The target is a YopX family protein from Odoribacteraceae, and the site on it poses a mixed chemical problem. Its strands present greasy and aromatic side chains (F7, F23, Y24, M25, L28, F38) right beside two acids, E26 and D27. A binder has to cover the first group without leaving the second unanswered. The starting point was an 85-residue helical minibinder. Every structure here, and every verdict on binding, was computed rather than measured in a lab.

The target's sequence: MNREILFRGKPIDKKFGEWVEGFYMEDLDNGRVKSFIFNTPLQIEVDPETIGQFIGIYDNARRKAFTGDFFKDNFGTILTIFQTPGGFATECNPLAFGHGYQGGTNPSMPLSDQQTASWFEGNCKIIGNIHDNPSLLK

The starting binder's sequence: MKEELRRELEAIRRELEREGPDVSELFKRTQRVQLAVLDEMIKDPERQREARERIIKGSQPNLDNKEFLFSYTRFKTEKLLKILA

Folding the sequences together gives this model.
Amino acid sequence: MNREILFRGKPIDKKFGEWVEGFYMEDLDNGRVKSFIFNTPLQIEVDPETIGQFIGIYDNARRKAFTGDFFKDNFGTILTIFQTPGGFATECNPLAFGHGYQGGTNPSMPLSDQQTASWFEGNCKIIGNIHDNPSLLK
Amino acid sequence: MKEELRRELEAIRRELEREGPDVSELFKRTQRVQLAVLDEMIKDPERQREARERIIKGSQPNLDNKEFLFSYTRFKTEKLLKILA
């Protein structure tokens, strides 16, 4: 699986666009520690609340999947990408678990194993994220 | 102390220009200078401790990426030299 370490964040100064990608760093600036995305040679201050991590997979249109993204699965359900102690994950879709699944109370499924990652790349479409599209959170 | 930090940064700059630099070690050396500068700028012990922890923790996900370490170490070295000029 792709092991690239990449982050995104929303720049404080919008001249850098709505999103920047690169390496995440905390650094001292004017007596305060601030959050930055380093995109060689630029160190761009970003809103720490918006920082997301590339999870190493792409959707069915070759868009990079980050934590905080919303995607539509093959049942049309809108789900979110998040991080757990066990890795990157999404919500369990009850439509996907209908006739065969008896998993009880497990609220998430991993996106880190090869089979699930292949399913995502073949079937899922990123449609937004929790920072640009909070109204999609339901 | 300022002069000692500047000499260390100049040594780091020279090492970065050599063929096959030990970028992991140079990153650690540059971070030590960064923290020394932080200690001079933040004197409150609680704030200083918190700031140090954020900087150290913020670098952990990047430590395995040699391209990042080289680029960031070079960038940080030059930034710190400007601060200490």

The first design combined I42E and R47T. In the binder, I42 sits in a loop and lightly touched the target's L28 and G31, while R47, on helix 3, hydrogen-bonded to the backbone of G31. The pair is likely a setback. The variant's contacts could not be modelled with confidence, but threonine is much shorter than arginine, and glutamate puts a charge near greasy L28. Either change could have hurt, and the starting binder stayed the running best.

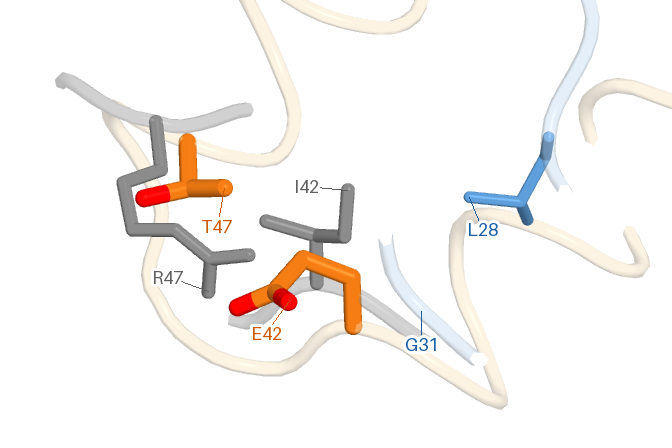
The I42E and R47T mutations near the target's L28 and G31, with the old side chains in gray, the new ones in orange and the target's residues in blue. Here and below, any dashes link polar atoms that lie close in one sampled model; the text goes by what most predictions agree on, which may be fewer bonds.

Next came Q34V with R54E, again on the starting binder. Q34, on helix 2, hydrogen-bonded to the target's D27. R54, on helix 3, formed a salt bridge with E26, hydrogen-bonded to the backbone of V33 and packed against V33's side chain. The Q34V, R54E variant of this binder is predicted to be a weaker binder than the running best. Its pose was too uncertain to read, but R54E sets an acid against an acid, a likely source of repulsion. The design was dropped.

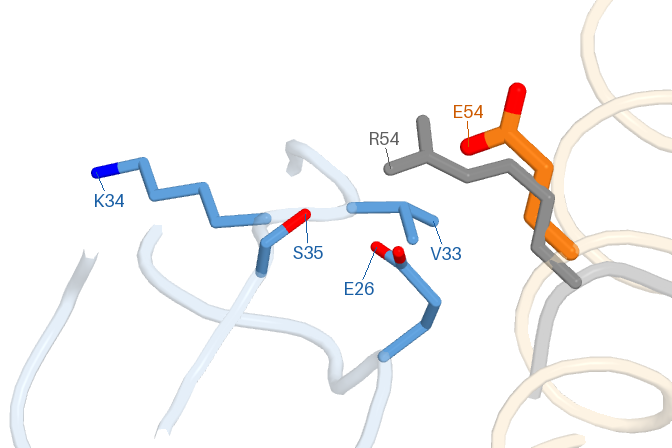
The R54E mutation, drawn with the target's E26, V33, K34 and S35.

The third design paired F27M with P61H. F27, on helix 2, packed on the target's M25, and P61, near the end of helix 3, packed on F7. Variant F27M, P61H is annotated as affinity-preserving, by prediction. M27 lost its steady contact, while H61 kept F7 and added Y24, including a hydrogen bond to that residue's backbone. The gain at 61 may have offset the loss at 27. With no advantage predicted, the starting binder was kept.

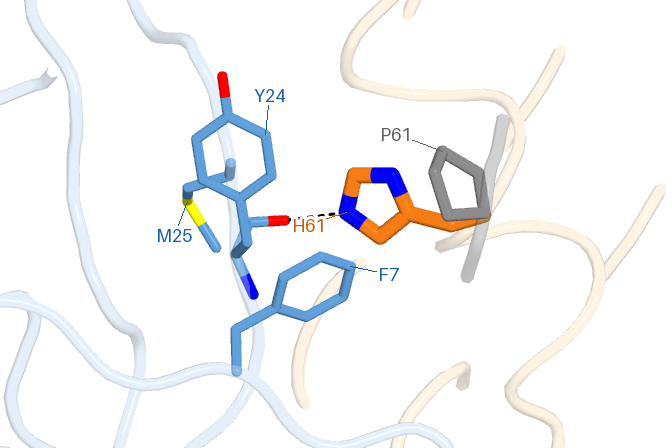
The P61H mutation beside the target's F7, Y24 and M25.

I42A and R47Y then revisited the first pair of positions, where I42 brushed L28 and G31 and R47 held the backbone of G31. Introducing I42A and R47Y into the binder was predicted to decrease its affinity for the target. No trustworthy contacts emerged for either new residue. Alanine offers less greasy surface than isoleucine, and tyrosine lacks arginine's charge and long, flexible chain, so both may have contributed. The running best was unchanged.

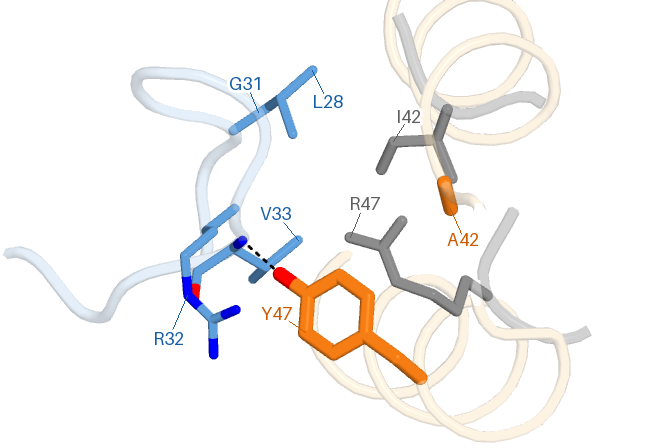
The I42A and R47Y mutations, with the target's L28, G31, R32 and V33.

The next design carried Q34H and Y72P. Q34 still hydrogen-bonded to D27. Y72, on helix 4, packed on M25 and F38 and hydrogen-bonded to Q43. The call for this pair was a binder likely looser than the running best. The new contacts could not be modelled reliably, but proline usually disrupts the middle of a helix, and it also removes tyrosine's ring and hydroxyl. Q34H may have added to the damage. The starting binder remained in place.

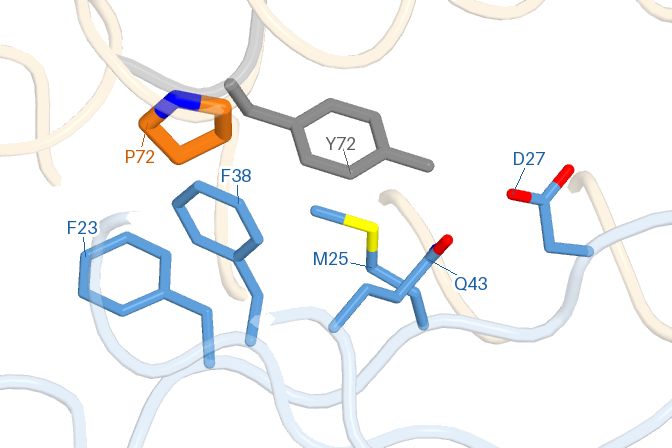
The Y72P mutation among the target's F23, M25, D27, F38 and Q43.

K79G came alone. K79, on helix 4, made a salt bridge with D27 and a hydrogen bond to Q43. The change is likely a wash. G79 made no lasting contact with the target, and R47's hydrogen bond to the backbone of G31 disappeared as well. The contacts alone would suggest a loss; perhaps the neighboring K76, which also paired with D27, covered for the missing charge. The mutation was not carried forward.

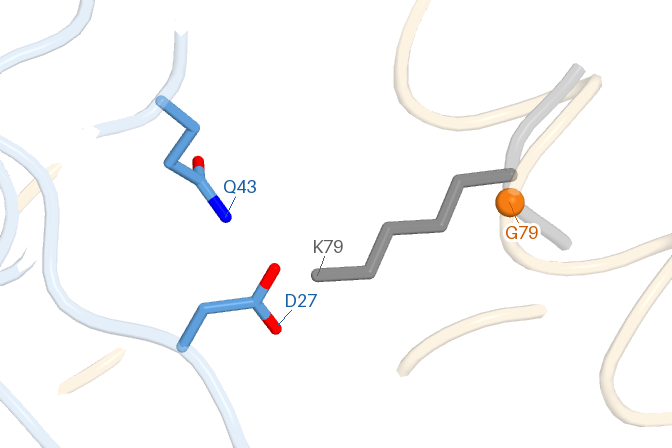
The K79G mutation near the target's D27 and Q43.

F68M and K76Y both fell on helix 4. F68 packed on F23, M25 and F38, and K76 made a salt bridge with D27. The F68M, K76Y variant of this binder is predicted to be a stronger binder than the running best. M68 kept F23 and F38 but not M25. Y76 gave up the salt bridge, yet hydrogen-bonded to D27 and packed against it. A tyrosine can offer both polarity and surface, which may suit this acid, though the two mutations were not separated. Both were carried forward.

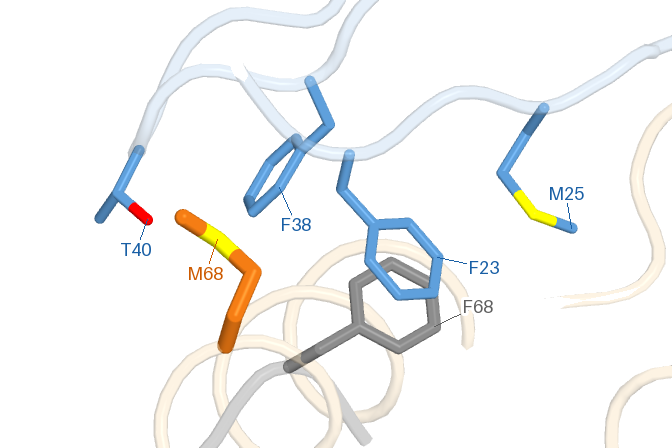
The F68M mutation, drawn with the target's F23, M25, F38 and T40.

On that new running best, L69A was combined with Y76K, which restored the original lysine. L69, on helix 4, packed on F23, and Y76 held D27 as just described. Variant L69A, Y76K is annotated as affinity-lowering, with a large predicted drop. Its contacts could not be placed with confidence. Trimming leucine to alanine removes greasy surface that had faced F23, a plausible part of the loss. Neither mutation was kept.

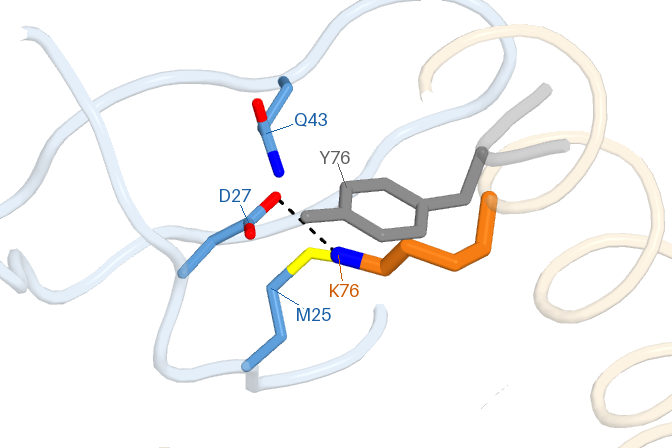
The Y76K mutation with the target's M25, D27 and Q43.

Y76K returned, this time with S59Q. S59, on helix 3, had no lasting contact with the target, while Y76 still bonded to and packed on D27. Introducing S59Q and Y76K into the binder was predicted to decrease its affinity for the target. The modelled contacts don't explain why: Q59 gained a hydrogen bond to the backbone of E26, K76 regained its salt bridge with D27, and Y72 also bonded to D27. I55's packing on E26 was lost. The running best kept S59 and Y76.

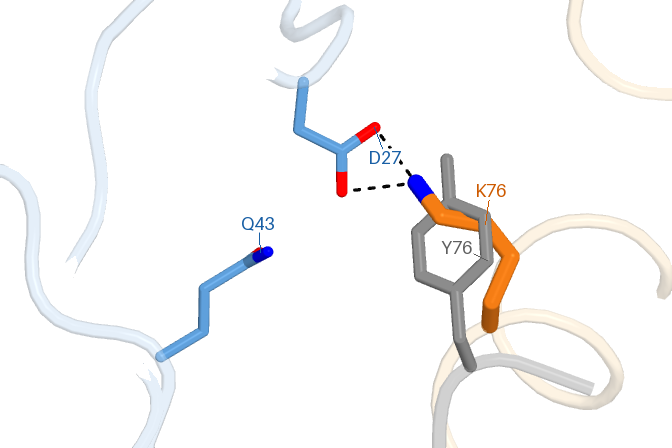
The Y76K mutation, this time made alongside S59Q, with the target's D27 and Q43.

R54Y tested the helix 3 arginine on its own. R54 packed on E26 and V33, made a salt bridge with E26 and hydrogen-bonded to V33's backbone. The call was a binder likely looser than the running best, and by a wide margin. The variant's own contacts were unclear, but tyrosine is normally neutral and cannot replace arginine's salt bridge to E26. R54 stayed.

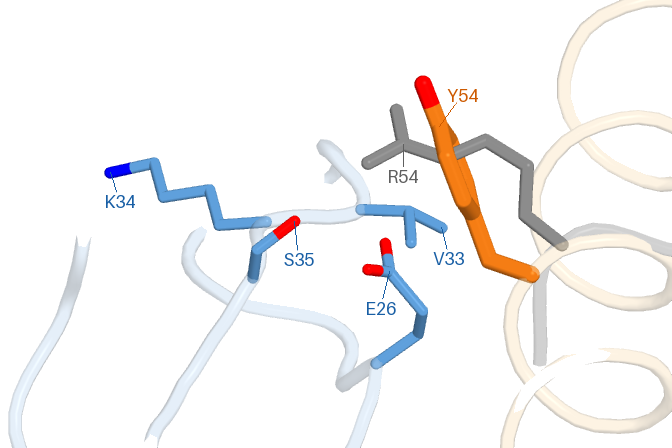
The R54Y mutation, with the variant laid onto the earlier design's pose, beside the target's E26, V33, K34 and S35.

N62T and F75W came together. N62, late in helix 3, made slight contact with I5 in this comparison, and F75, on helix 4, packed on F38 and Q43. The pair is likely a setback. T62 packed on I5, and W75 kept both of F75's partners while adding a hydrogen bond to the backbone of P41, so the local contacts don't account for the result. M68 did lose its packing on F38, perhaps because the bulkier tryptophan shifted its surroundings. Both mutations were set aside.

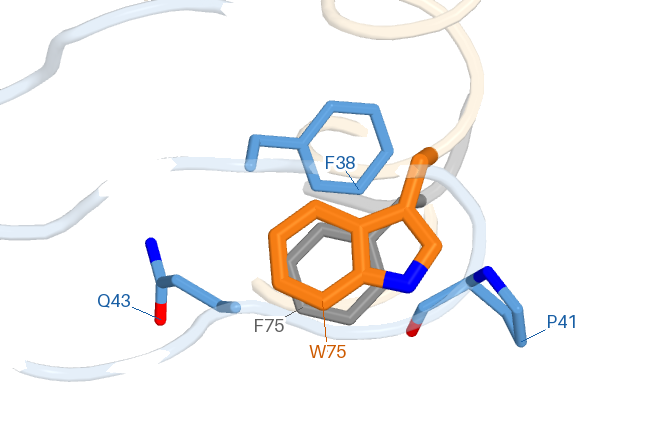
The F75W mutation with the target's F38, P41 and Q43.

The following design combined G58A with Y76H. G58, on helix 3, lightly touched Y24 and E26, and Y76 bonded to and packed on D27. The G58A, Y76H variant of this binder is predicted to be a stronger binder than the running best. A58 packed on Y24 and E26, and H76 kept both of tyrosine's contacts with D27. Alanine's extra methyl group adds surface and usually favors a helix, which may have helped, but the credit can't be divided. Both changes joined the running best.

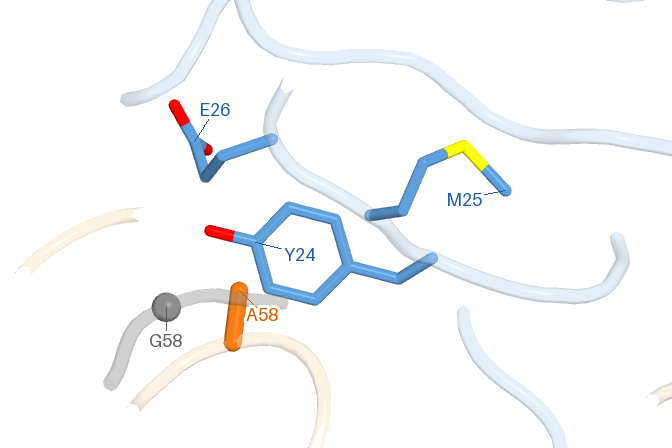
The G58A mutation near the target's Y24, M25 and E26.

I55L and N65P were tried next. I55, on helix 3, packed on E26 and V33. N65, in the loop before helix 4, packed on I5 and F23 and hydrogen-bonded to I5's backbone. Variant I55L, N65P is annotated as affinity-lowering, again with a large predicted drop. The model gave no dependable view of the new contacts. Proline lacks asparagine's polar side chain, so it cannot replace that hydrogen bond, though I55L may share the blame. Neither was adopted.

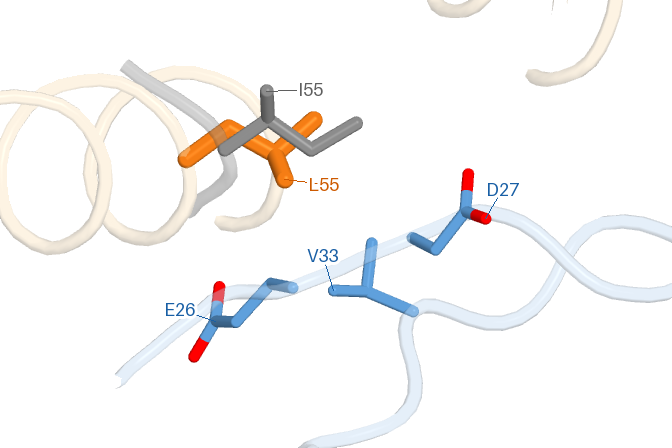
The I55L mutation among the target's E26, D27 and V33.

P61M and N62Y changed neighbors on helix 3. P61 packed on F7, while N62 packed on F23 and hydrogen-bonded to the backbone of Y24. Introducing P61M and N62Y into the binder was predicted to leave its affinity for the target unchanged. M61 reached Y24 as well as F7, and Y62 kept its earlier contacts and added I5. Meanwhile N65 lost its contacts with I5, so the larger side chains may have gained surface at a neighbor's expense. The running best stood.

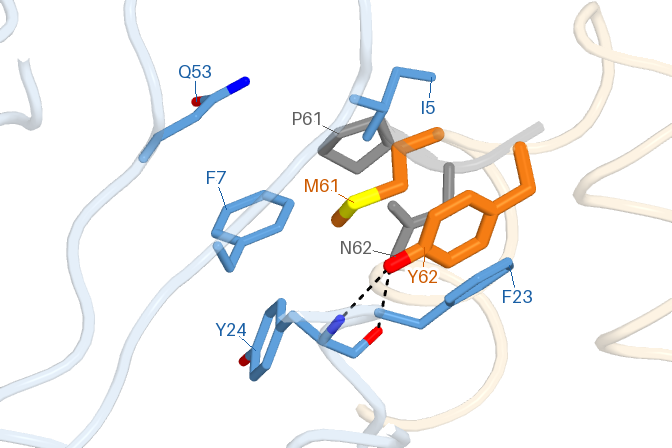
The N62Y and P61M mutations, with the target's I5, F7, F23, Y24 and Q53.

N65D then isolated the loop asparagine, which was bonded to I5's backbone and packed on I5 and F23. The call was a binder likely looser than the running best. D65 still packed on F23 but lost both contacts with I5. Replacing a neutral amide with a negative charge probably suits this spot poorly. N65 was retained.

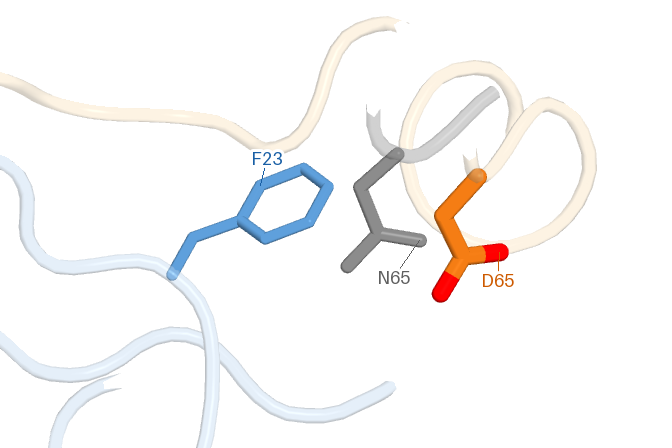
The N65D mutation, with the old binder laid onto the new pose, beside the target's F23.

Q34M was paired with K79N. Q34 hydrogen-bonded to D27, and K79 made its salt bridge with D27 and hydrogen bond to Q43. The pair is likely a setback, and a large one. The new contacts were not resolved, but methionine cannot replace glutamine's hydrogen bond, and asparagine has no positive charge to offer D27. K79G alone had looked neutral in the starting binder, which hints that Q34M mattered more without proving it. Neither mutation went forward.

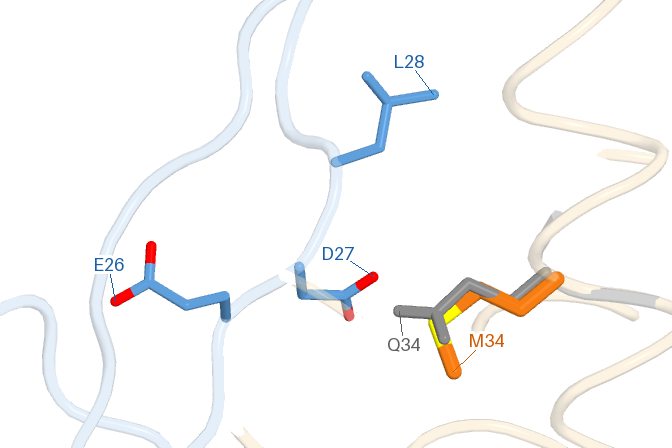
The Q34M mutation, with the variant laid onto the earlier design's pose, near the target's E26, D27 and L28.

N62Q made a small change at position 62, where asparagine packed on F23 and bonded to Y24's backbone. The N62Q variant of this binder is predicted to be a stronger binder than the running best. Q62 kept both contacts and also packed on F7. Glutamine carries the same amide on a longer chain, which probably explains the added reach. It became part of the running best.

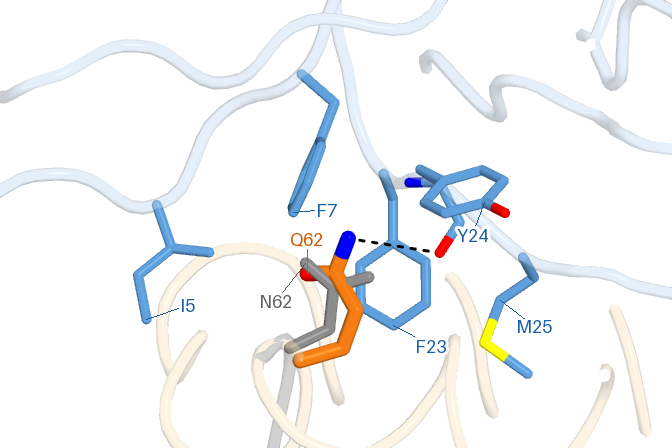
The N62Q mutation with the target's I5, F7, F23, Y24 and M25.

M68F and S71V followed on helix 4. M68 packed on F23 and F38, and S71 packed on F38. M68F also restored the residue the starting binder had there. Variant M68F, S71V is annotated as affinity-enhancing, by prediction. F68 packed on F23 alone, while V71 packed on both F23 and F38. Valine is greasier than serine, a likely better match for two aromatic rings, although some contacts elsewhere were lost and the pair was not separated. Both were carried forward.

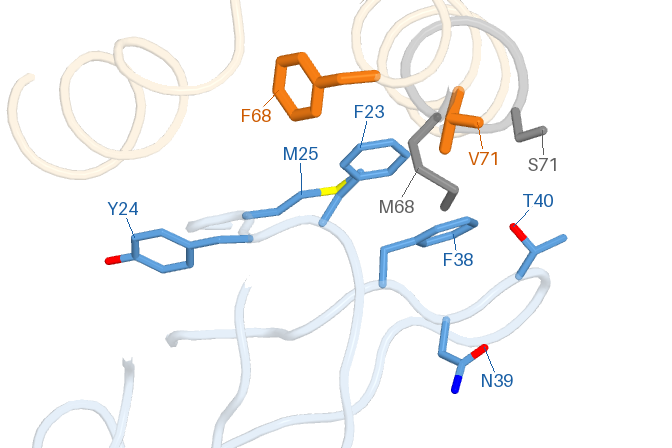
The M68F and S71V mutations, with the target's F23, Y24, M25, F38, N39 and T40.

The last design joined M41L with Q62V. M41, on helix 2, packed on L28. Q62 now packed on I5, F7 and Y24 and hydrogen-bonded to Y24's backbone. Introducing M41L and Q62V into the binder was predicted to decrease its affinity for the target, and greatly. L41 still packed on L28, but V62 lost all its steady contacts. Valine is shorter and has no amide, so Q62V is the likelier culprit. The running best was left as it stood.

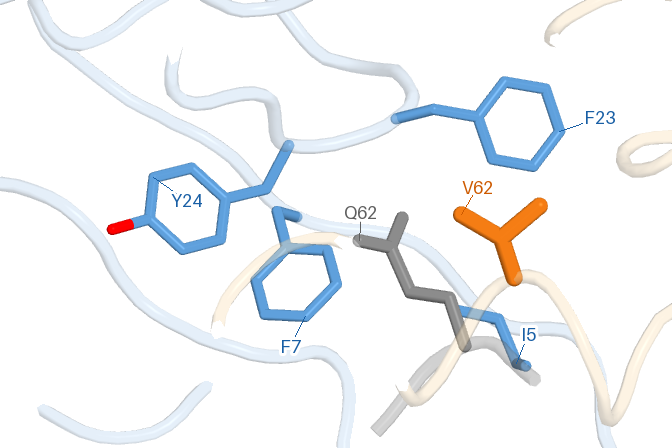
The Q62V mutation beside the target's I5, F7, F23 and Y24.

That leaves the design from the M68F, S71V step as the overall best, predicted to bind far better than the starting binder. It differs from the start by G58A, N62Q, S71V and K76H.

Its full sequence: MKEELRRELEAIRRELEREGPDVSELFKRTQRVQLAVLDEMIKDPERQREARERIIKASQPQLDNKEFLFVYTRFHTEKLLKILA

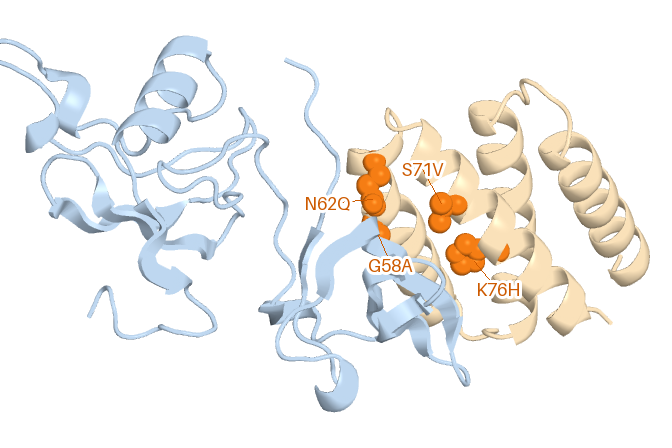
The whole final complex, with the target in pale blue, the binder in pale orange, and the side chains that differ from the start as orange spheres.

What do the predictions favor against this target? Above all, a long, positively charged side chain at R54, facing E26 and V33; the acid and the tyrosine tried there both fared worse, the tyrosine on its own. Position 62 favors a polar side chain with enough reach to pack near F7 and bond to Y24's backbone. Glutamine did best, while short threonine and valine appeared only in losing pairs. At N65, the neutral amide seems worth keeping, since a lone change to aspartate was unfavorable.

Around F23 and F38, greasy side chains on helix 4 look right. V71 arrived in a winning pair, and L69 seems worth keeping, but position 68 gives no clear verdict between phenylalanine and methionine. A small alanine at 58 fits beside Y24 and E26. Facing D27, tyrosine or histidine at 76 came with gains, and lysine came with losses, always alongside another change. Q34 also looks valuable, since every replacement tried there was part of a weaker pair. K79 is less certain: glycine alone was neutral, but asparagine shared in a large loss.

The things to avoid are acids facing E26, proline within helix 4, and trading a polar side chain that bonds to the target's backbone for one that can't. Positions 27 and 61 seem more forgiving, though they were tested only in pairs.